# Fitting a minibinder to a rhamnosyltransferase

This site posed two chemical problems at once. A cleft mixing aspartates, arginines and aromatic rings lay beside a largely greasy helical surface, so a binder had to cover nonpolar patches while finding partners for the polar groups it buried. The target was an alpha-L-Rha alpha-1,3-L-rhamnosyltransferase from Lactobacillales, and the binder was a helical protein of 81 residues.

Target sequence: MMISVCMATYNGARFVGAQLKSILDQLGSNDEVIVVDDHSTDETVAVIDQFKDSRIKLIENTTNHGPIYGFMTALNYAKGDYLFLSDQDDVWCPNKVTRVMTAFEKEKAVVVVHDGIVTDQSLSRVDDSWNHFSHRVPSQSMIKTLIKNGYTGAMMAFSRELLPLILPFPKQVPMHDWWIALVAMKHHMKIVVLPDKLMYYRRHAGNVTGSHRKLHEMMAFRFNMLRLFIRA

Starting binder: DEEEDEEAFQFFLAVAKHFLGDKIKKAAAKGDKDAKLLLEVLEVYSSGGKKAKKKARKKLKKELSESDDDYFDRYYKYYRQ

Modelled complex:
Amino acid sequence: MMISVCMATYNGARFVGAQLKSILDQLGSNDEVIVVDDHSTDETVAVIDQFKDSRIKLIENTTNHGPIYGFMTALNYAKGDYLFLSDQDDVWCPNKVTRVMTAFEKEKAVVVVHDGIVTDQSLSRVDDSWNHFSHRVPSQSMIKTLIKNGYTGAMMAFSRELLPLILPFPKQVPMHDWWIALVAMKHHMKIVVLPDKLMYYRRHAGNVTGSHRKLHEMMAFRFNMLRLFIRA
Amino acid sequence: DEEEDEEAFQFFLAVAKHFLGDKIKKAAAKGDKDAKLLLEVLEVYSSGGKKAKKKARKKLKKELSESDDDYFDRYYKYYRQ
């Protein structure tokens, strides 16, 4: 069985090295990490290149396209039987790959999602549980998932059999992981939710704005997702 | 801006009720907190006055805000400028 890790990067020089190391230390020689760099202007590409690891396959975009396009590009390139999504700024716990692969093999999962430990930028603990901190708990209920998606992409993996159903991501999709979760549910795919905390999720200035969205914006995300889901 | 928010919110509620009304009721009956809140908001907008509608909007906004902000901010500074 082959694993593809699909990572999207943009101006992640501070964190991408630690993330890549935590991934590569858990992969076999035939596994791959597909990194789609979205035209970084910092040292991100240089940090990735310094690994000198033949399992890393770097694709550099010529302009900035955003993370959803980056993940779609990585998934289209991926050759693995199982696909792990990765952000550039976390750290995988050492047992993540083993625990997730056990769910694919023993439980016949098509989608696996797990929990994480919330940290600051220096990996100091902020909350014992991402699901608790974010108020987003993975659920088998389509309506609960439409209201609050609990399937965070950085904590998600799935069987390649899902790719024909989820790709291409729709142009107006609010988030790729939300789309993947809802499409899997629509097609009655087996989704395994692990209570395990298999990743350190970093909160930092690059992923926390302090801004609050207006209610109509939040509802527009739900409307757009519903509209896309009905057509799927 | 407040008027635009109200019109958009009423539209989204009408769509939710039309397509998902039964599913929302079923989830609320099973104890889903978010479905219960959404059902409460739908009822207030069906029969409540202006003050009740404003209170319901604030309650929903508070409940969704922290969850959505971290979720949608993951890529904010690094991908979508």
């Amino acid at each position: 069985m082959m694993i593809s890790v699909c990572m999207a990067t943009y101006n992640g020089a501070r964190f991408v090295g630690a993330q890549l190391k935590s991934i590569l230390d858990q992969l076999g020689s035939n596994d791959e990490v597909i990194v789609v760099d979205d035209h970084s202007t910092d040292e991100t590409v240089a940090v990735i290149d310094q690994f000198k690891d033949s399992r890393i396959k770097l694709i550099e975009n010529t302009t900035n396209h955003g993370p959803i396009y980056g993940f779609m590009t990585a998934l289209n390139y991926a050759k693995g039987d199982y696909l792990f999504l990765s952000d550039q700024d976390d750290v995988w716990c050492p047992n993540k790959v083993t625990r997730v692969m056990t769910a694919f093999e023993k439980e016949k999962a098509v989608v696996v999602v797990h929990d994480g430990i919330v940290t600051d930028q220096s990996l100091s603990r902020v909350d014992d549980s991402w699901n608790h901190f974010s108020h987003r708990v993975p659920s088998q209920s389509m309506i609960k998932t439409l209201i609050k998606n609990g399937y965070t992409g950085a904590m998600m993996a799935f069987s390649r059999e899902l790719l024909p159903l989820i790709l291409p991501f729709p142009k107006q999709v609010p988030m790729h992981d939300w789309w993947i979760a809802l499409v899997a549910m629509k097609h009655h795919m087996k989704i395994v939710v692990l209570p395990d905390k298999l990743m350190y999720y970093r909160r930092h200035a690059g992923n926390v704005t302090g801004s609050h969205r207006k209610l109509h914006e939040m509802m527009a995300f739900r409307f757009n997702m519903l509209r896309l889901f009905i057509r799927a | 801006d407040e008027e635009e928010d109200e019109e958009a919110f009423q539209f989204f509620l009408a769509v939710a009720k039309h397509f998902l009304g039964d599913k929302i009721k079923k989830a609320a009956a099973k104890g889903d907190k978010d479905a219960k809140l959404l059902l409460e908001v739908l009822e207030v907008y069906s029969s409540g006055g202006k003050k009740a509608k404003k209170k319901a909007r604030k309650k929903l906004k508070k409940e969704l805000s922290e969850s959505d902000d971290d979720y949608f901010d993951r890529y904010y500074k690094y991908y979508r400028q």

All structures were computed, and each sequence change was judged from the predicted interface, with nothing measured. Every trial altered the current lead, the best design up to that point, which was initially the starting binder. Substituted residues always belong to the binder, and the partners they touch to the target.

## Trial 1: D73→A and Y75→K

In the binder's third helix, D73 hydrogen-bonded to the target's T209 and paired with R213. Y75 lay against P67, F71, M175 and H176 and hydrogen-bonded to D87. The variant was predicted to bind far more weakly than the current lead. No reliable placement emerged, plausibly because alanine cannot form a salt bridge and lysine puts a charge among nonpolar groups.

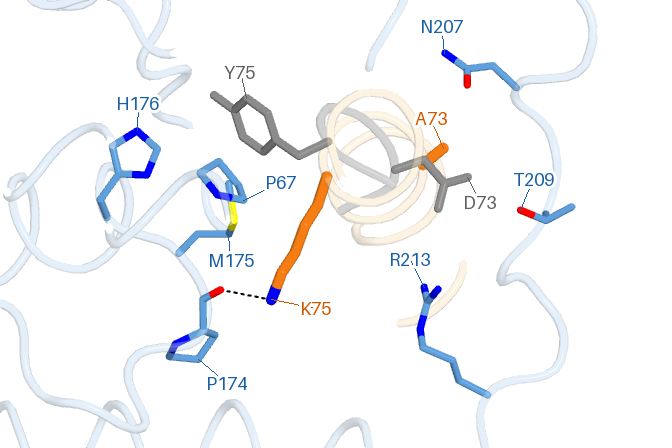
Y75→K and D73→A near the target's P67, M175, T209 and R213, with old side chains gray, new ones orange and target residues blue. Throughout, dashed lines are the polar contacts of just the one model drawn; the discussion ignores those that don't recur across predictions.

## Trial 2: D68→W and R74→I

Both third-helix residues made salt bridges, D68 with the target's R136 and R222, and R74 with D87 and D90. Grafting these substitutions onto the current lead greatly loosened its predicted grip. The model found no dependable arrangement. Hydrophobic replacements probably left target charges without partners, though either could have been responsible.

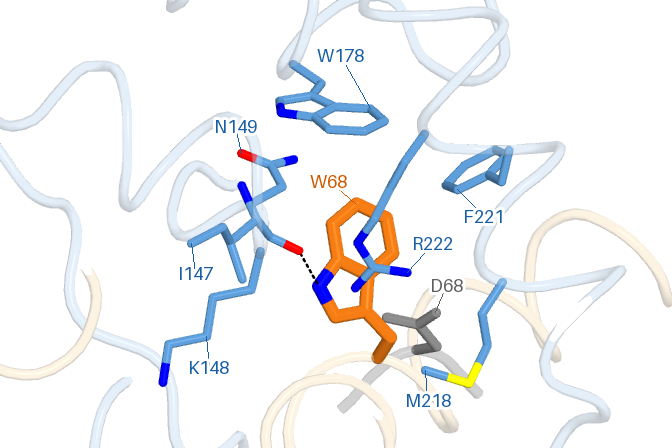
D68→W beside the target's W178, M218, F221 and R222.

## Trial 3: A35→M and Y78→E

A35, in the second helix, grazed the target's I147, while Y78, late in the third, rested on Y10, Q88, H204 and G206. The predictions marked this as probably a neutral change, and the current lead stayed. M35 reached I147, and E78 hydrogen-bonded to H204 and the N207 backbone but approached the like-charged D89. Gains and costs may have cancelled.

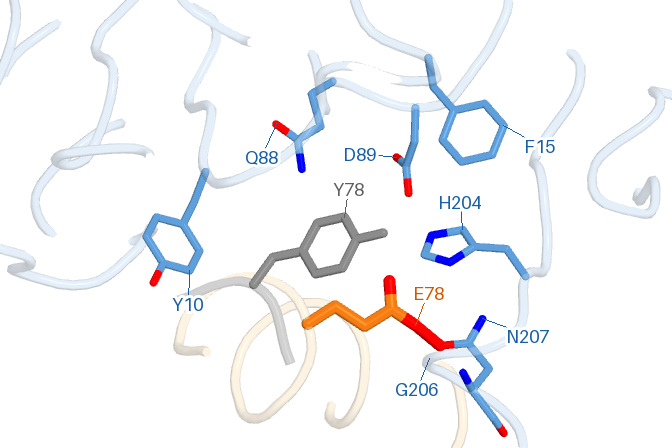
Y78→E among the target's Y10, D89, H204 and N207.

## Trial 4: D69→P and Y79→F

D69 hydrogen-bonded to the target's H212 and paired with R213. Y79 touched Y10, G66 and P67 and hydrogen-bonded to the backbone of A8 and T9. Introducing the pair sharply lowered predicted affinity, leaving the binder's position uncertain. Proline could have disrupted the third helix as well as removing a charge, and phenylalanine lacks tyrosine's hydrogen-bonding hydroxyl.

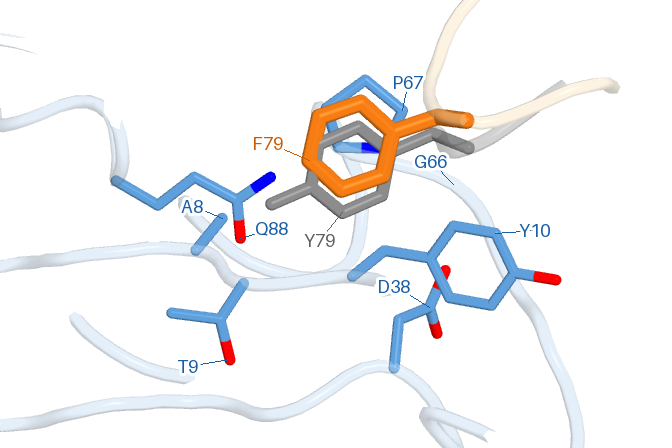
Y79→F near the target's A8, T9, Y10 and P67.

## Trial 5: S67→T and D73→K

S67 hydrogen-bonded to the target's R136 and S134 backbone, while D73 engaged T209 and R213. These substitutions were predicted to weaken binding greatly, and no trustworthy complex formed. Lysine might repel R213, but alanine had fared similarly, so losing the aspartate was the simpler shared explanation. Threonine's branching may also have strained the helix.

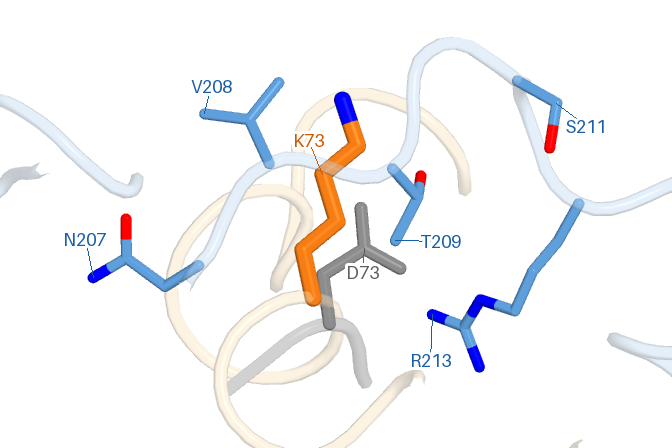
D73→K beside the target's T209, S211 and R213.

## Trial 6: R57→Y and R80→Q

R57, in the third helix, leaned on the target's L215, and R80, in the tail, had no lasting partner. This variant's predicted binding was weaker than the current lead's, and its placement was unreliable. The few contacts at stake did not explain the loss.

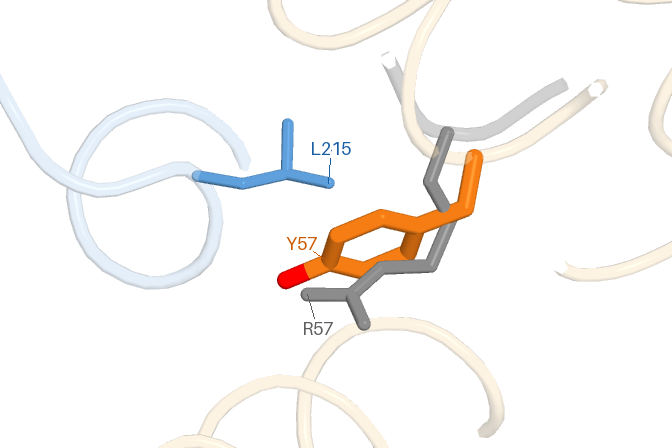
R57→Y next to the target's L215.

## Trial 7: F19→Y and E66→K

F19, in the first helix, touched the target's I230, and E66, in the third, only brushed H135. The variant was predicted to bind more strongly and became the current lead. Y19 kept the I230 contact, while K66 and the binder's S67 settled against H135, although the binder's D68 lost its bridge to R136. Lysine's long chain may have covered H135 better, but neither substitution was tested alone.

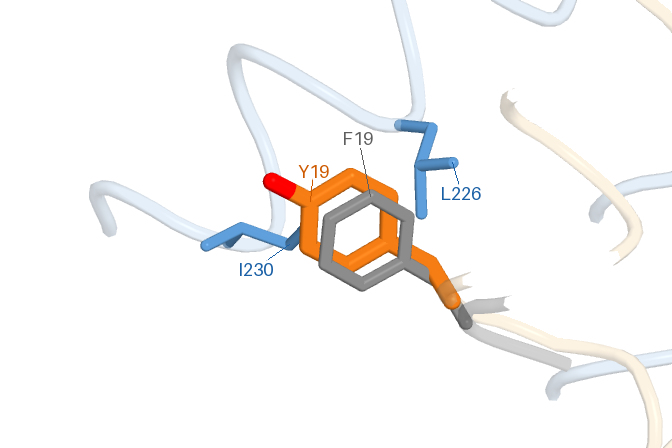
F19→Y beside the target's L226 and I230.

## Trial 8: I24→K and Y79→L

I24, in the first helix, sat on the target's I143, and Y79 now lay against G66 and P67. Grafting in this pair greatly loosened the predicted grip. Neither replacement held a steady contact, and the binder shifted, its F12 leaving F223 for I147 and R222. Lysine probably suited the greasy patch poorly, and leucine offered neither tyrosine's reach nor its hydroxyl.

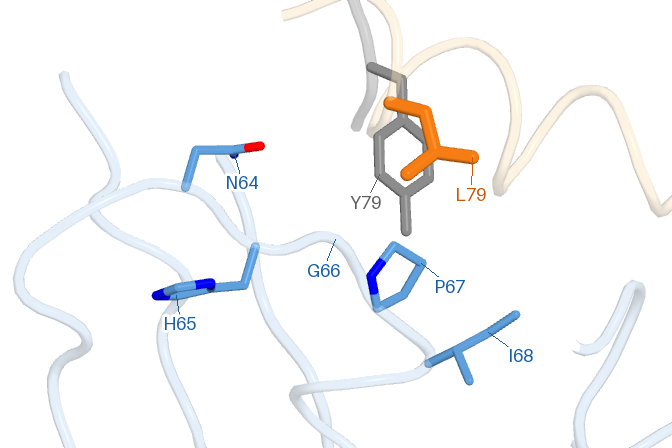
Y79→L near the target's N64, G66 and P67.

## Trial 9: A35→K and E63→M

A35 skimmed the target's I147, and E63, in the third helix, lightly touched K148. The predictions indicated a much poorer binder, with no convincing placement. Methionine had been tolerated at position 35, so charge seemed a likelier cause than size: adding a lysine and removing a glutamate could disfavor approach to the target's K144 and K148.

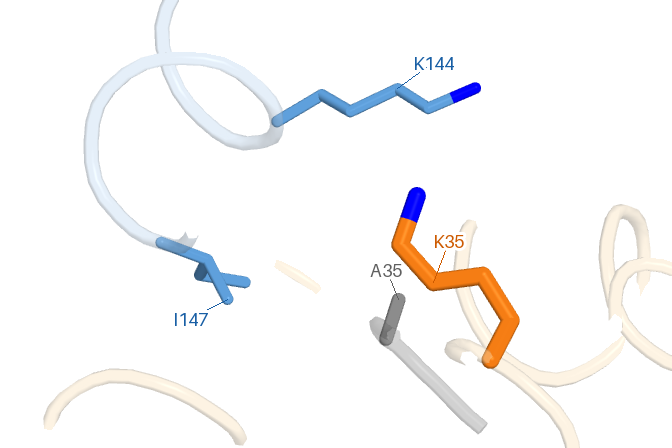
A35→K near the target's K144 and I147.

## Trial 10: F11→M and Y75→M

F11, in the first helix, met the target's F223, while Y75 occupied its pocket and hydrogen-bonded to D87. Introducing the methionines lowered predicted affinity substantially. M11 still touched F223, but M75 retained only P67 and M175, losing F71, D87 and H176. Together with the earlier lysine, this suggested that the pocket favored a ring with a polar tip.

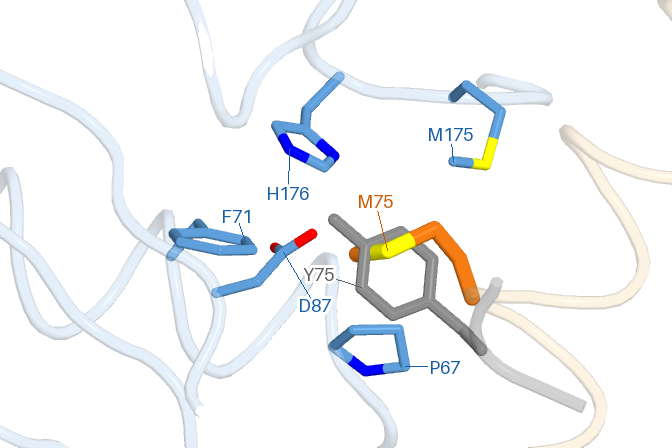
Y75→M among the target's P67, F71, D87, M175 and H176.

## Trial 11: F12→M and Y78→P

F12, in the first helix, rested on the target's M219, A220 and F223. Y78 now touched T9, Y10 and P67 and hydrogen-bonded to the A8 backbone. The pair was predicted to strengthen binding and was carried forward as the current lead.

M12 kept the old partners and added H216, perhaps through its flexibility. P78 scarcely reached the target, but the binder's Y76 and K77 gained hydrogen bonds to the backbones of P174 and V208, respectively. Proline may have reshaped the helix end to help its neighbors, though the credit could not be divided.

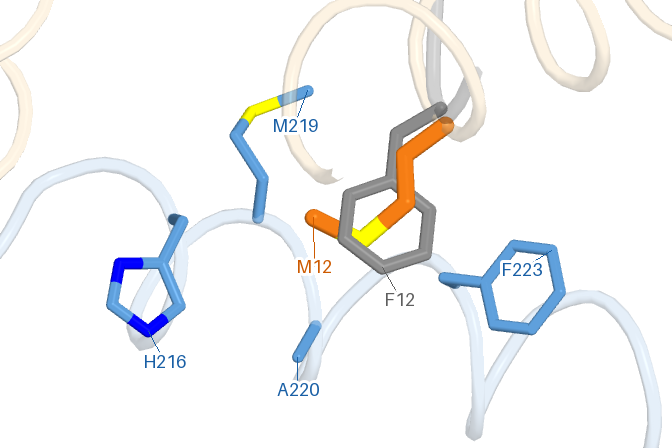
F12→M against the target's H216, M219, A220 and F223.

## Trial 12: S65→G and P78→Y

S65, in the third helix, grazed the target's H212, R213 and M218, and P78 grazed Y10 and G206. Predicted binding for this variant was far weaker than the current lead's. The restored tyrosine made only glancing contacts, and the binder's Y71 no longer nestled against N149. Glycine may have destabilized the helix, so this was no clean test of proline.

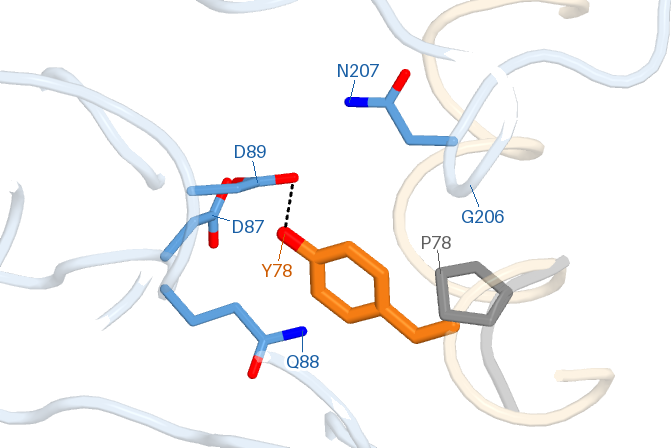
P78→Y near the target's Q88, D89, G206 and N207.

## Trial 13: L64→M and F72→Y

Along the third helix, L64 touched the target's M218 and R222, while F72 sat among M175, W178, R213 and F221. The variant was predicted to bind far more weakly and could not be placed reliably. Both substitutions looked conservative, but a hydroxyl in a snug, mostly nonpolar pocket could cause crowding or go unpaired.

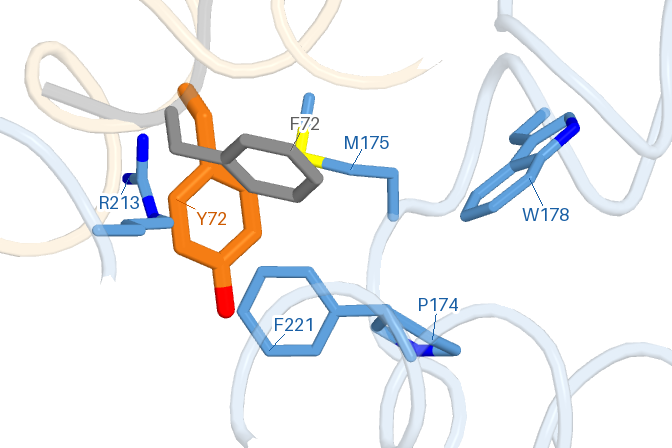
F72→Y among the target's M175, W178, R213 and F221.

## Trial 14: Y19→L and L20→W

In the first helix, Y19 contacted the target's I230, and L20 contacted I143 and L226. Grafting on these substitutions markedly loosened the predicted grip. L19 traded I230 for L226, and W20 added L146, while the binder's F11 lost F223 and M12 lost H216. Tryptophan's bulk may have nudged the helix away from its other partners.

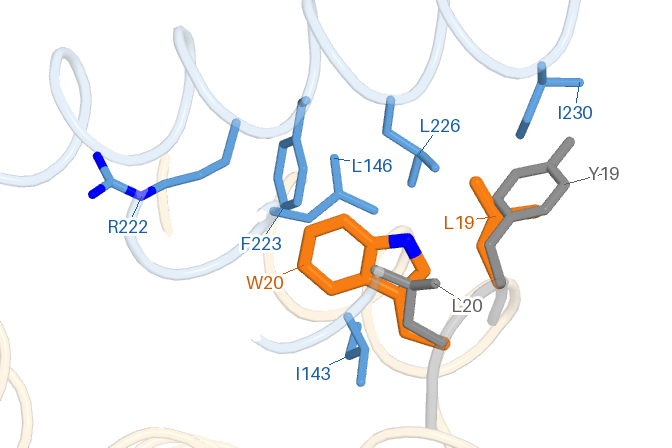
L20→W and Y19→L near the target's I143, L146, L226 and I230.

## Trial 15: F11→I and P78→G

F11 lay against the target's F223, and P78 brushed Y10 and G206. The predictions pointed to a poorer binder. I11 had no persistent partner, and G78 touched the target only lightly. Isoleucine was probably too short to replace the ring contact, and glycine lacked any restraint that proline had supplied.

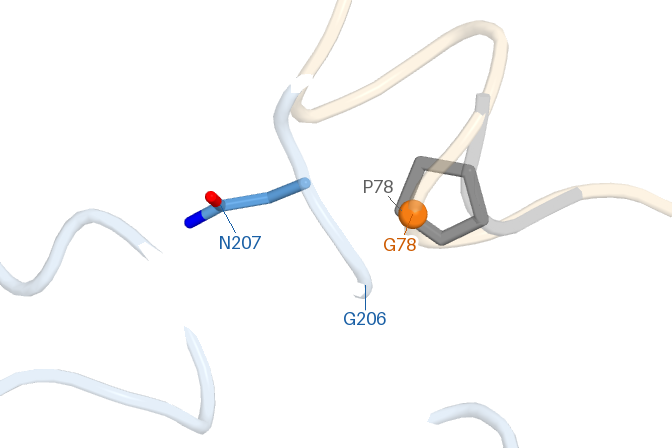
P78→G beside the target's G206 and N207.

## Trial 16: F11→I and R74→Y

F11 touched the target's F223, while R74 now bridged D87, D89 and D90 and hydrogen-bonded to Y201 and the R202 backbone. Introducing this pair greatly lowered predicted affinity. I11 again lost contact, and Y74 merely rested on N207. The previous trial shared F11→I and fell less far, suggesting that abandoning the acidic cluster was especially costly.

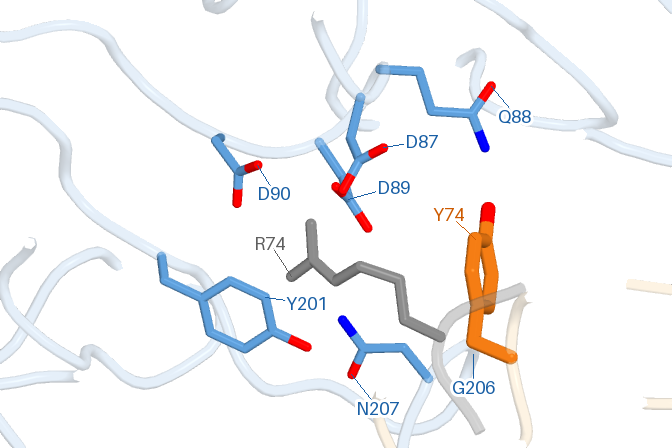
R74→Y near the target's D87, D89, D90, Y201 and N207.

## Trial 17: R57→H and P78→F

R57 leaned on the target's L215, and P78 skimmed Y10 and G206. These substitutions were predicted to weaken binding. H57 kept L215 and F78 gained Q88 and H204, but the binder's D34, K61 and Y71 each lost a contact. Either substitution may have disturbed the wider fit, offsetting the local gain.

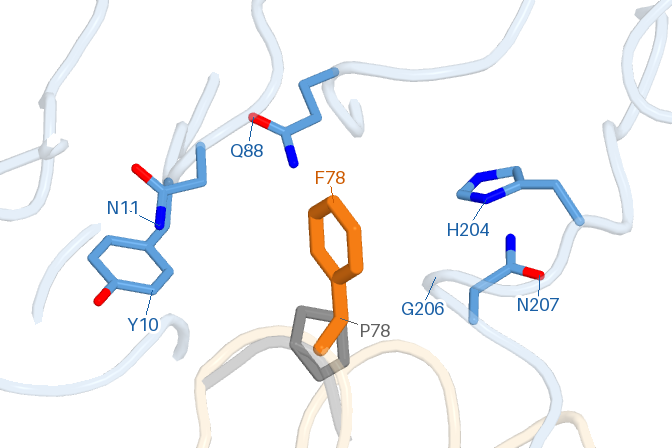
P78→F near the target's Q88, H204 and G206.

## The final design

The best design was the one from trial 11, carrying F12→M, F19→Y, E66→K and Y78→P. It had a confidently modelled interface and was predicted to bind far better than the starting binder.

Final sequence: DEEEDEEAFQFMLAVAKHYLGDKIKKAAAKGDKDAKLLLEVLEVYSSGGKKAKKKARKKLKKELSKSDDDYFDRYYKPYRQ

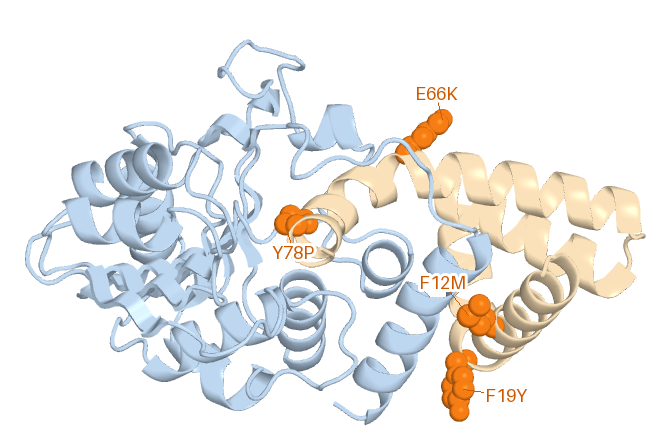
The whole final complex, with the target pale blue, the binder pale orange and side chains differing from the start as orange spheres.

## What this target wants

Because substitutions came in pairs, preferences at single positions remained inferences. The predictions favored preserving the third helix's matched charges: the binder's R74 against the target's D87, D89 and D90, and its D68, D69 and D73 near R222, H212 and R213. Between these they favored specific rings, namely an unsubstituted phenyl at binder position 72 and tyrosines at 75 and 79. The binder's Y71, never varied, hydrogen-bonded to N149 and D177.

On the greasy surface, the predictions favored the binder's F11 and flexible M12 near the target's F223, an aromatic residue at 19 against I230, and moderate aliphatic side chains at 20 and 24 against I143. Lysine at 66 and proline at 78 accompanied predicted gains, although 78 also tolerated glutamate.

The predictions argued against removing salt-bridge partners, adding positive charge near the target's K144 and K148, placing proline or glycine midway along the third helix, and gaining local contacts through bulk at the expense of the wider fit.